Scientist: The target is a GlxA family transcriptional regulator with an amidase domain, from Sphingomonadales. Its sequence, possibly a single domain, is: MLGNLSEPLHVAELARMCRLSPAYFVRAFANTVGVAPYAWFLGRRVARAQFLLANSELPLAQIALDCGFSDQAHFTNAFGKAVGTTPARWRKHAERS

The starting minibinder is: SVRGELEKLRGQLRATIAEIEAIEPKSDDDKLVVSAVLGGAQYILARVEALLADPNISSPANVAATEKSQKQYSALRVFVRLAQERVRENN

Backbone model:
Amino acid sequence: MLGNLSEPLHVAELARMCRLSPAYFVRAFANTVGVAPYAWFLGRRVARAQFLLANSELPLAQIALDCGFSDQAHFTNAFGKAVGTTPARWRKHAERS
Amino acid sequence: SVRGELEKLRGQLRATIAEIEAIEPKSDDDKLVVSAVLGGAQYILARVEALLADPNISSPANVAATEKSQKQYSALRVFVRLAQERVRENN
Repeated sequence: MLGNLSEPLHVAELARMCRLSPAYFVRAFANTVGVAPYAWFLGRRVARAQFLLANSELPLAQIALDCGFSDQAHFTNAFGKAVGTTPARWRKHAERS
Repeated sequence: SVRGELEKLRGQLRATIAEIEAIEPKSDDDKLVVSAVLGGAQYILARVEALLADPNISSPANVAATEKSQKQYSALRVFVRLAQERVRENN
């Protein structure tokens, strides 16, 4: 997809379809970035959590709720699977960075 | 250097997220579009921050991941522009 952006007809058609179809936009963006839309919505919540962990003193339970997780246990499990360590351990390493 | 490239990319992504957060979509369709580019930008930023935190930042795997993140950022910029234009035309 990205390789065709230099051709006027392909670029114009991409822009037209993105304007007319939000579903097309999301799928084209996902394919271009290489991440399924569902996966990055979870990744967006984890990324927000990483920011709050590094830049605030909010309790983990509050960060979980602020980032749209149902509770701290759900947050800790999802964060661990996505990042490879717990939110508490990650915060400690981020403070040392 | 790899670290210098990642620090530059981190700054670019933070600025880009601020640009996306400034978009004011009114329709549900435009909100979906803006949410997608915001989520993608935040995903890429999370990857860049994880690479910066990796003690083996100059490993071949991390060099490849840095290059991938740079390409993902370039693609992101195209779609942020398209999202801005879509919202401007619809408002």

Colleague: Every structure here, and every gain, loss or tie, is computed rather than measured.

Scientist: Is predicted binding lower or higher after the binder mutation A36->V?

Colleague: Higher. In the binder's second helix, alanine touches only target V26, while valine also reaches F29 and W40. Its extra methyl groups probably fill out this hydrophobic patch. The variant becomes the reference.

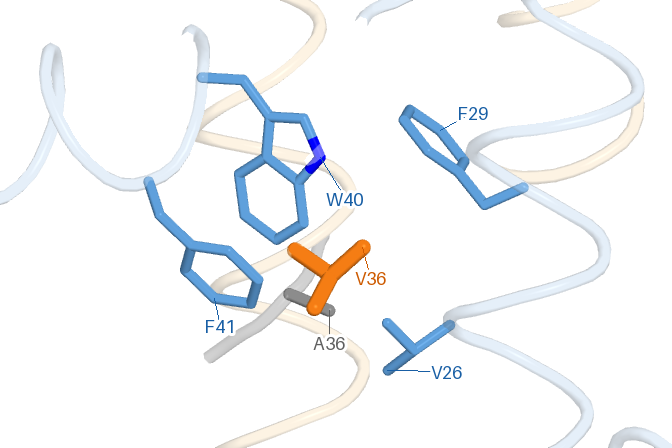
A36->V beside target V26, F29 and W40, with the old side chain gray, the new one orange and target residues blue. Throughout, dashed lines are the polar contacts of just the one model drawn; the description keeps to bonds found in a majority of the models.

Scientist: Does modelled binding survive V36->D and Q72->N intact?

Colleague: No, it weakens sharply, with no reliable pose, so the reference stays. Aspartate would put a charge against target F29 and W40. In the third helix, binder Q72 hydrogen-bonds to the backbone of target G34, which the shorter asparagine might not reach. Either could be responsible.

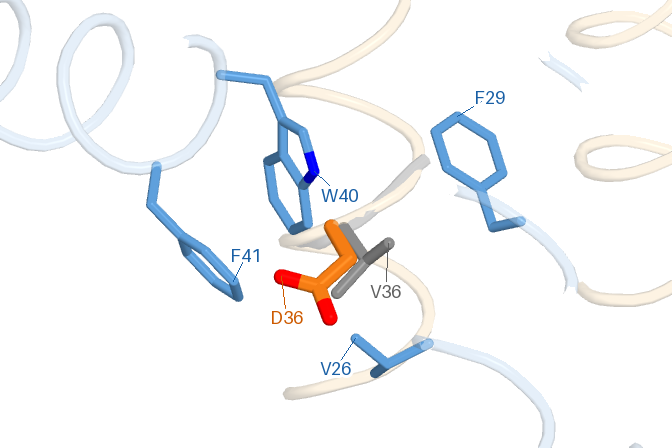
V36->D overlaid on the earlier pose, near target V26, F29 and W40.

Scientist: Tell me if D29->W, Q72->V and L82->V compromise predicted binding.

Colleague: Yes, severely, and all are dropped. No dependable complex emerges, so the causes are guesses. Tryptophan may crowd target P22, valine cannot make binder Q72's side-chain hydrogen bond, and shortening binder L82 could pull it away from target A15 and C18.

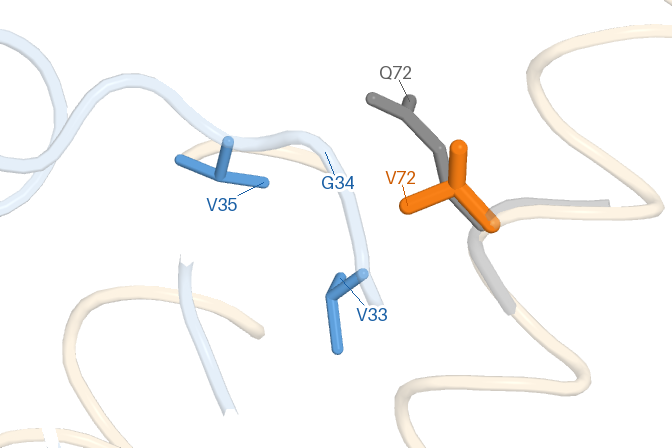
Q72->V overlaid on the earlier pose, near target V33, G34 and V35.

Scientist: How does the variant with V33->I and A46->I stack up against the reference?

Colleague: Ahead in predicted binding, and it takes over. Binder I33 keeps valine's partners, target P22 and F25. Binder A46 has no lasting contact, but isoleucine reaches target V46, A82 and V83. Binder R47 also gains a hydrogen bond to target A82's backbone, and binder Y43 shifts from target V35 to G43. The added hydrophobic packing is a plausible cause, though neither mutation is tested alone.

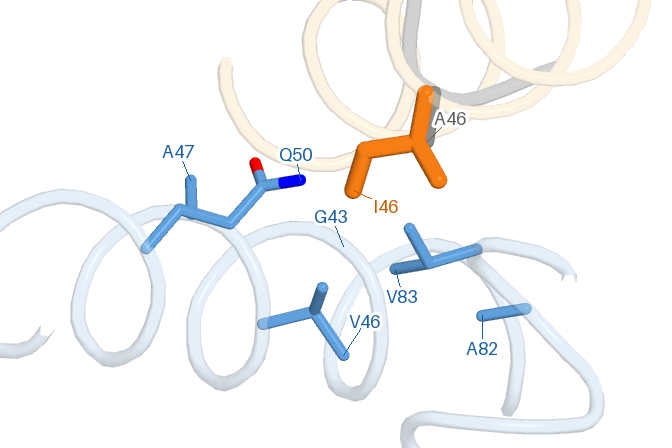
A46->I near target V46, A82 and V83, with the old binder overlaid on the new pose.

Scientist: Is binding expected to be lower or higher after G39->D, Y43->R and L82->I?

Colleague: Much lower, without a trustworthy pose, so none is kept. Binder G39 skims target A39, W40, G43 and R44, probably leaving little room for aspartate. Arginine replaces the ring lying against target A39 and G43, and isoleucine's branching may fit poorly beside target C18 and F25.

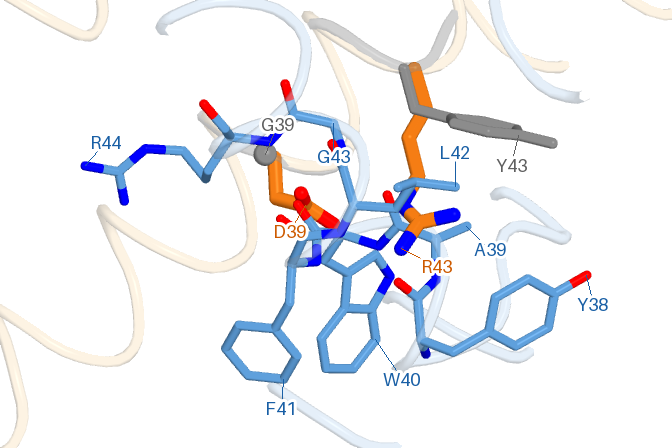
G39->D and Y43->R overlaid on the earlier pose, near target A39, W40, G43 and R44.

Scientist: Does predicted binding survive G40->A and L76->I intact?

Colleague: Yes, it is about the same, and the reference stands. Binder G40 grazes target F29 and W40, whereas alanine rests against F29. Binder I76 keeps target F29 and adds V33. However, binder Y43 loses target G43, and binder R47 loses its hydrogen bonds to the backbone of target K81 and A82. Gains and losses may cancel.

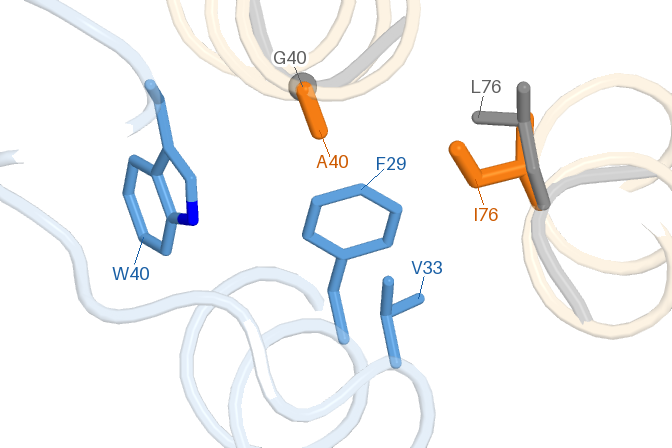
G40->A and L76->I with target F29, V33 and W40.

Scientist: Tell me if I33->V, Y43->H and I46->F compromise modelled binding.

Colleague: Yes, heavily, so they are discarded. Binder V33 still meets target P22 and F25, but H43 trades target A39 and G43 for V35. Binder F46 only brushes target A82, giving up isoleucine's packing with V46 and V83, perhaps because the ring is too bulky. Binder S35 also loses its hydrogen bond to target R44.

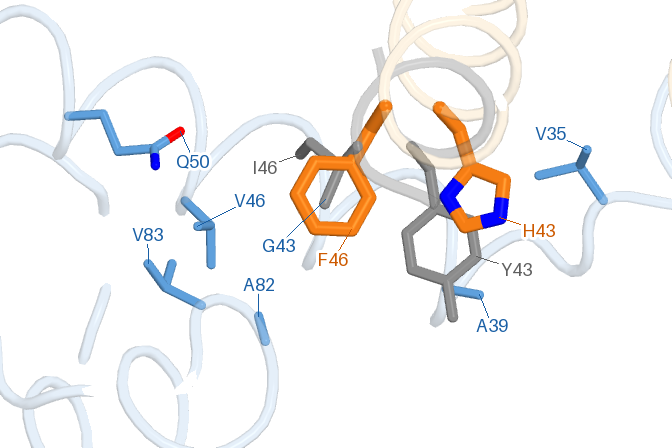
Y43->H and I46->F among target V35, A39, G43, V46, A82 and V83.

Scientist: How does the V36->A variant stack up against the reference?

Colleague: Roughly level in the prediction, and valine stays. Alanine keeps target W40 but loses F29. Since valine helps in the starting design, its benefit seems to depend on context, and the interface may now have enough support elsewhere.

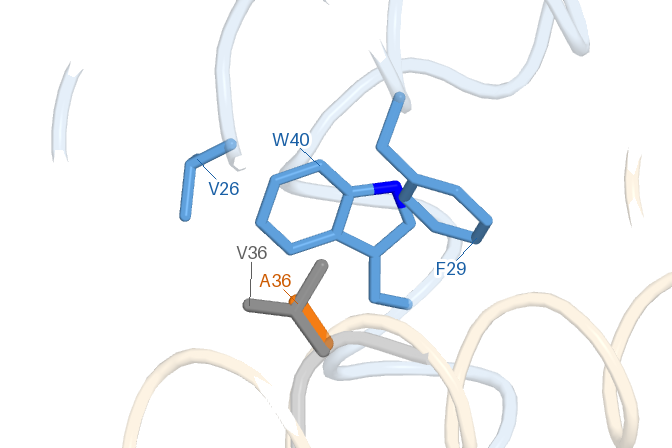
V36->A beside target V26, F29 and W40.

Scientist: Is computed binding lower or higher after I33->F, V36->I and F79->T?

Colleague: Far lower, with no credible pose, and the reference holds. Binder F79 nestles among target L14, F25, A28, F29, T32 and V33, a space that small, polar threonine would hardly fill. The larger side chains at binder 33 and 36 might also crowd the target, so the blame is unresolved.

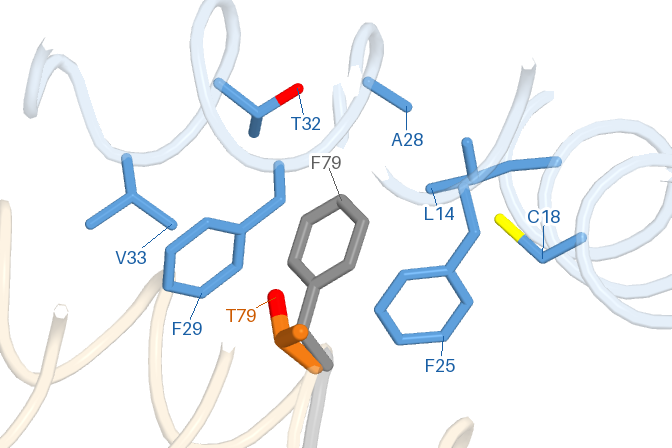
F79->T overlaid on the earlier pose, among target L14, F25, A28, F29, T32 and V33.

Scientist: Does predicted binding survive L32->F, S35->D and A53->L intact?

Colleague: Yes, and it improves, giving a new reference. Binder F32 meets target V26 and binder L53 meets target G84, where neither predecessor has a stable contact. Binder D35 replaces serine's hydrogen bond to target R44 with a salt bridge, pairing opposite charges. Any of these could outweigh binder Q42's lost packing on target G43 and R44.

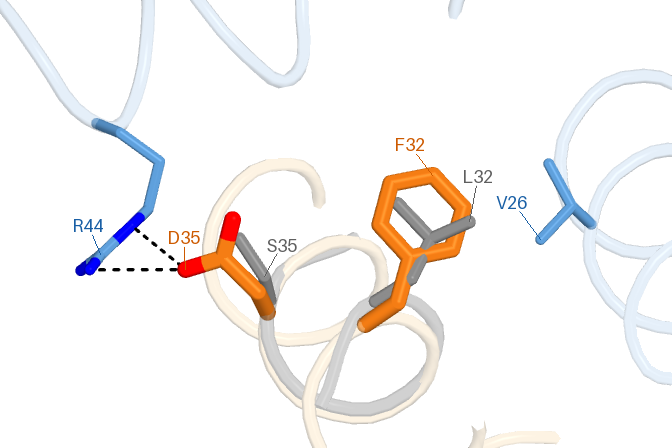
L32->F and S35->D with target V26 and R44.

Scientist: Tell me if I44->V, L51->R and V78->L compromise predicted binding.

Colleague: They don't; they strengthen it, and all carry forward. The contacts don't explain why. Binder 44 loosens against target V35, binder 78 goes from packing against target L5 to grazing L5 and L14, and binder 51 makes no persistent contact either way. Binder L76 gains target V33, but F79 loses it, and binder Q72 loses its bond to target G34.

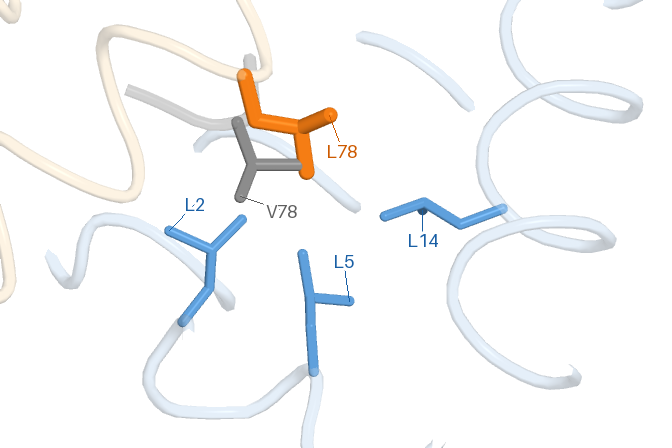
V78->L near target L2, L5 and L14.

Scientist: How does the variant with I46->V and R47->Q stack up against the reference?

Colleague: Far behind in modelled binding, so it is set aside. Binder V46 keeps the same partners, though with less bulk. Glutamine loses arginine's hydrogen bonds to the backbone of target K81 and A82. That may matter, but those bonds also vanish with G40->A and L76->I at no net cost, so they may not be the whole explanation.

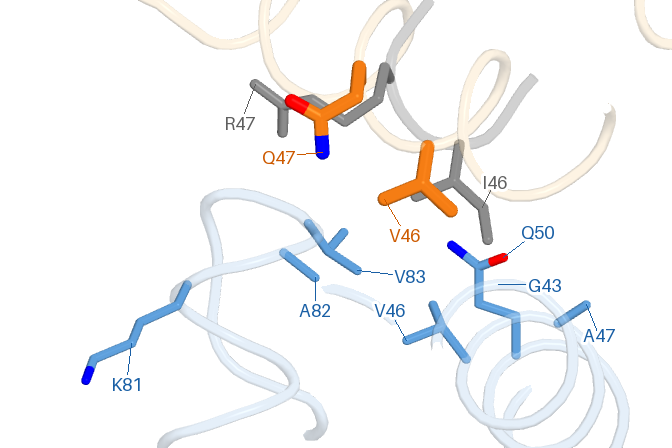
I46->V and R47->Q near target V46, K81, A82 and V83.

Scientist: Is predicted binding lower or higher after V37->L, F79->L and L82->A?

Colleague: Much lower, leaving the reference unchanged. Binder L37 retains target F25 and F29. But binder L79 loses target A28 and T32, and binder A82 keeps only target A15, letting go of C18 and F25. Binder A83 loses target F25 too. The smaller side chains probably leave this hydrophobic surface underfilled.

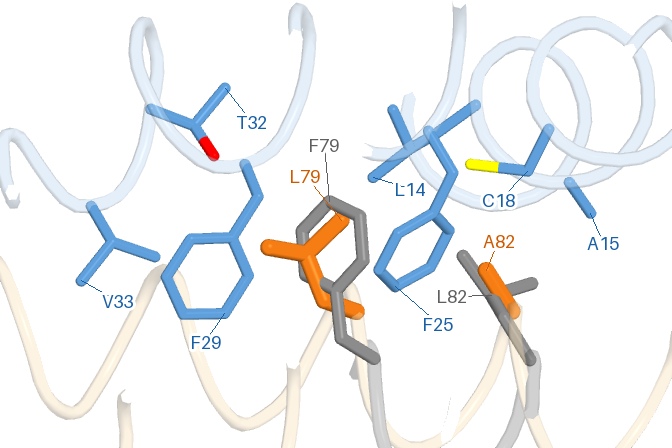
F79->L and L82->A among target L14, A15, C18, F25, F29 and T32.

Scientist: Does modelled binding survive Y43->V intact?

Colleague: No, it weakens greatly, and tyrosine stays. Valine keeps target A39 but swaps G43 for V35, while binder R47 loses its backbone partners, target K81 and A82. This single mutation shows that the position matters. Tyrosine's broad ring probably suits the flat surface a target glycine offers, which also fits the losses in the arginine and histidine variants.

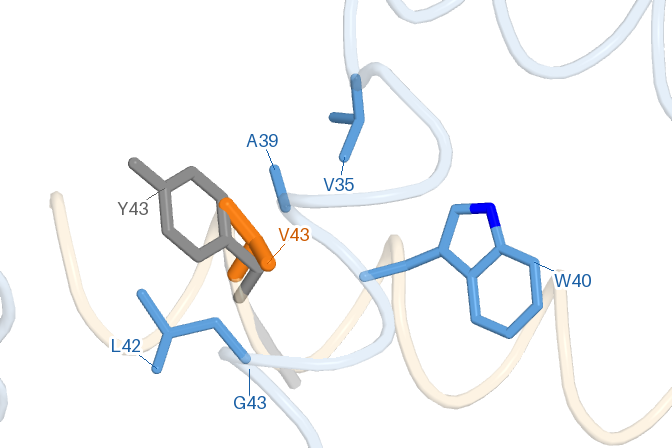
Y43->V beside target V35, A39 and G43.

Scientist: Tell me if D29->A, R47->L and F79->L compromise predicted binding.

Colleague: Yes, badly; no convincing pose remains, and none is retained. Binder D29 lies against target P22, which alanine may miss. Leucine cannot supply binder R47's side-chain hydrogen bonds, and at binder 79 it offers less surface to target F25 and F29. Their separate effects are unknown.

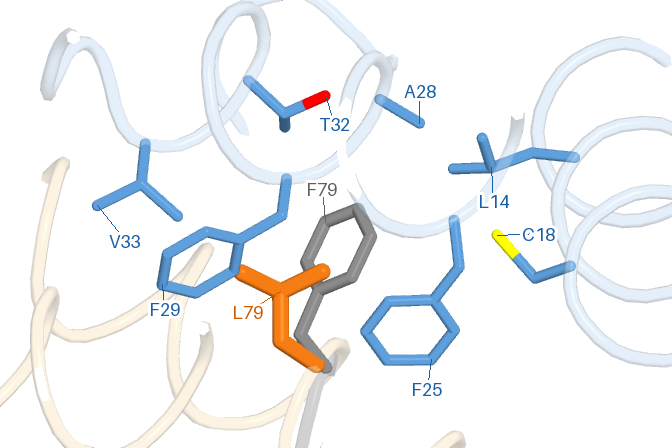
F79->L overlaid on the earlier pose, near target F25, A28, F29 and T32.

Scientist: How does the variant with G39->D, L82->M and R86->E stack up against the reference?

Colleague: Far behind in predicted binding, with no reliable pose, so it is dropped. Aspartate again enters the close approach at binder 39, and flexible methionine replaces the leucine against target A15, C18 and F25. Binder R86 touches target P22 and hydrogen-bonds to R19's backbone. Glutamate cannot donate that bond and may be repelled by the carbonyls ending that target helix.

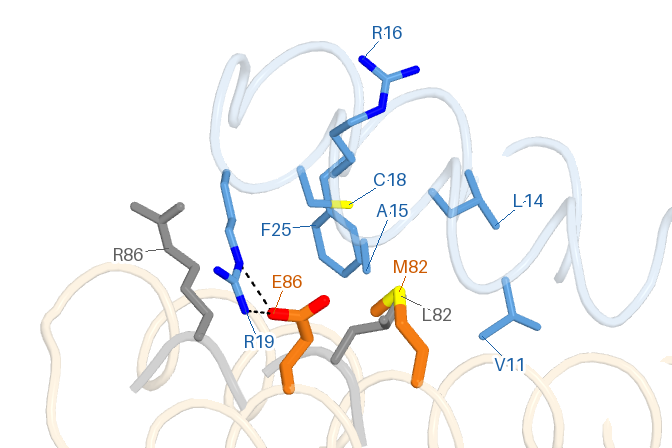
L82->M and R86->E overlaid on the earlier pose, near target A15, C18, R19 and F25.

Scientist: Which design is best overall?

Colleague: The reference carrying L32->F, V33->I, S35->D, A36->V, I44->V, A46->I, L51->R, A53->L and V78->L. It has a confidently modelled interface and is predicted to bind far better than the start. Its sequence is: SVRGELEKLRGQLRATIAEIEAIEPKSDDDKFIVDVVLGGAQYVLIRVEARLLDPNISSPANVAATEKSQKQYSALRLFVRLAQERVRENN

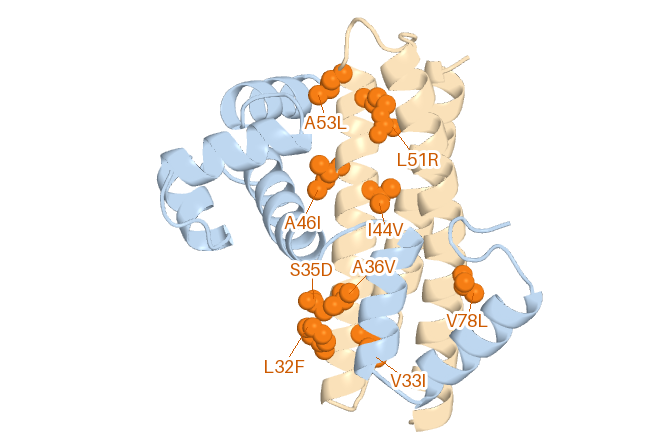
The final complex, with the target pale blue, the binder pale orange and side chains that differ from the start as orange spheres.

Scientist: What does this target want from a binder?

Colleague: The predictions favor hydrophobic cover from the second and third helices. Binder F32, I33, V36, V37, L76, F79 and L82 spread over the surface around target F25, V26 and F29, with valine or alanine acceptable at 36. Further along, they favor binder Y43 against target A39 and G43, and a branched aliphatic residue, I46, against target V46, A82 and V83. Around this packing, binder D35 pairs with target R44, while binder R47, Q72 and R86 hydrogen-bond to the target's backbone.

The clearest thing to avoid is swapping binder Y43 for a small residue like valine. The predictions also disfavor aspartate at binder 36 or 39, phenylalanine at 46, smaller side chains at 79 or 82, and removal of the hydrogen-bond donors, though those warnings all come from combined mutations.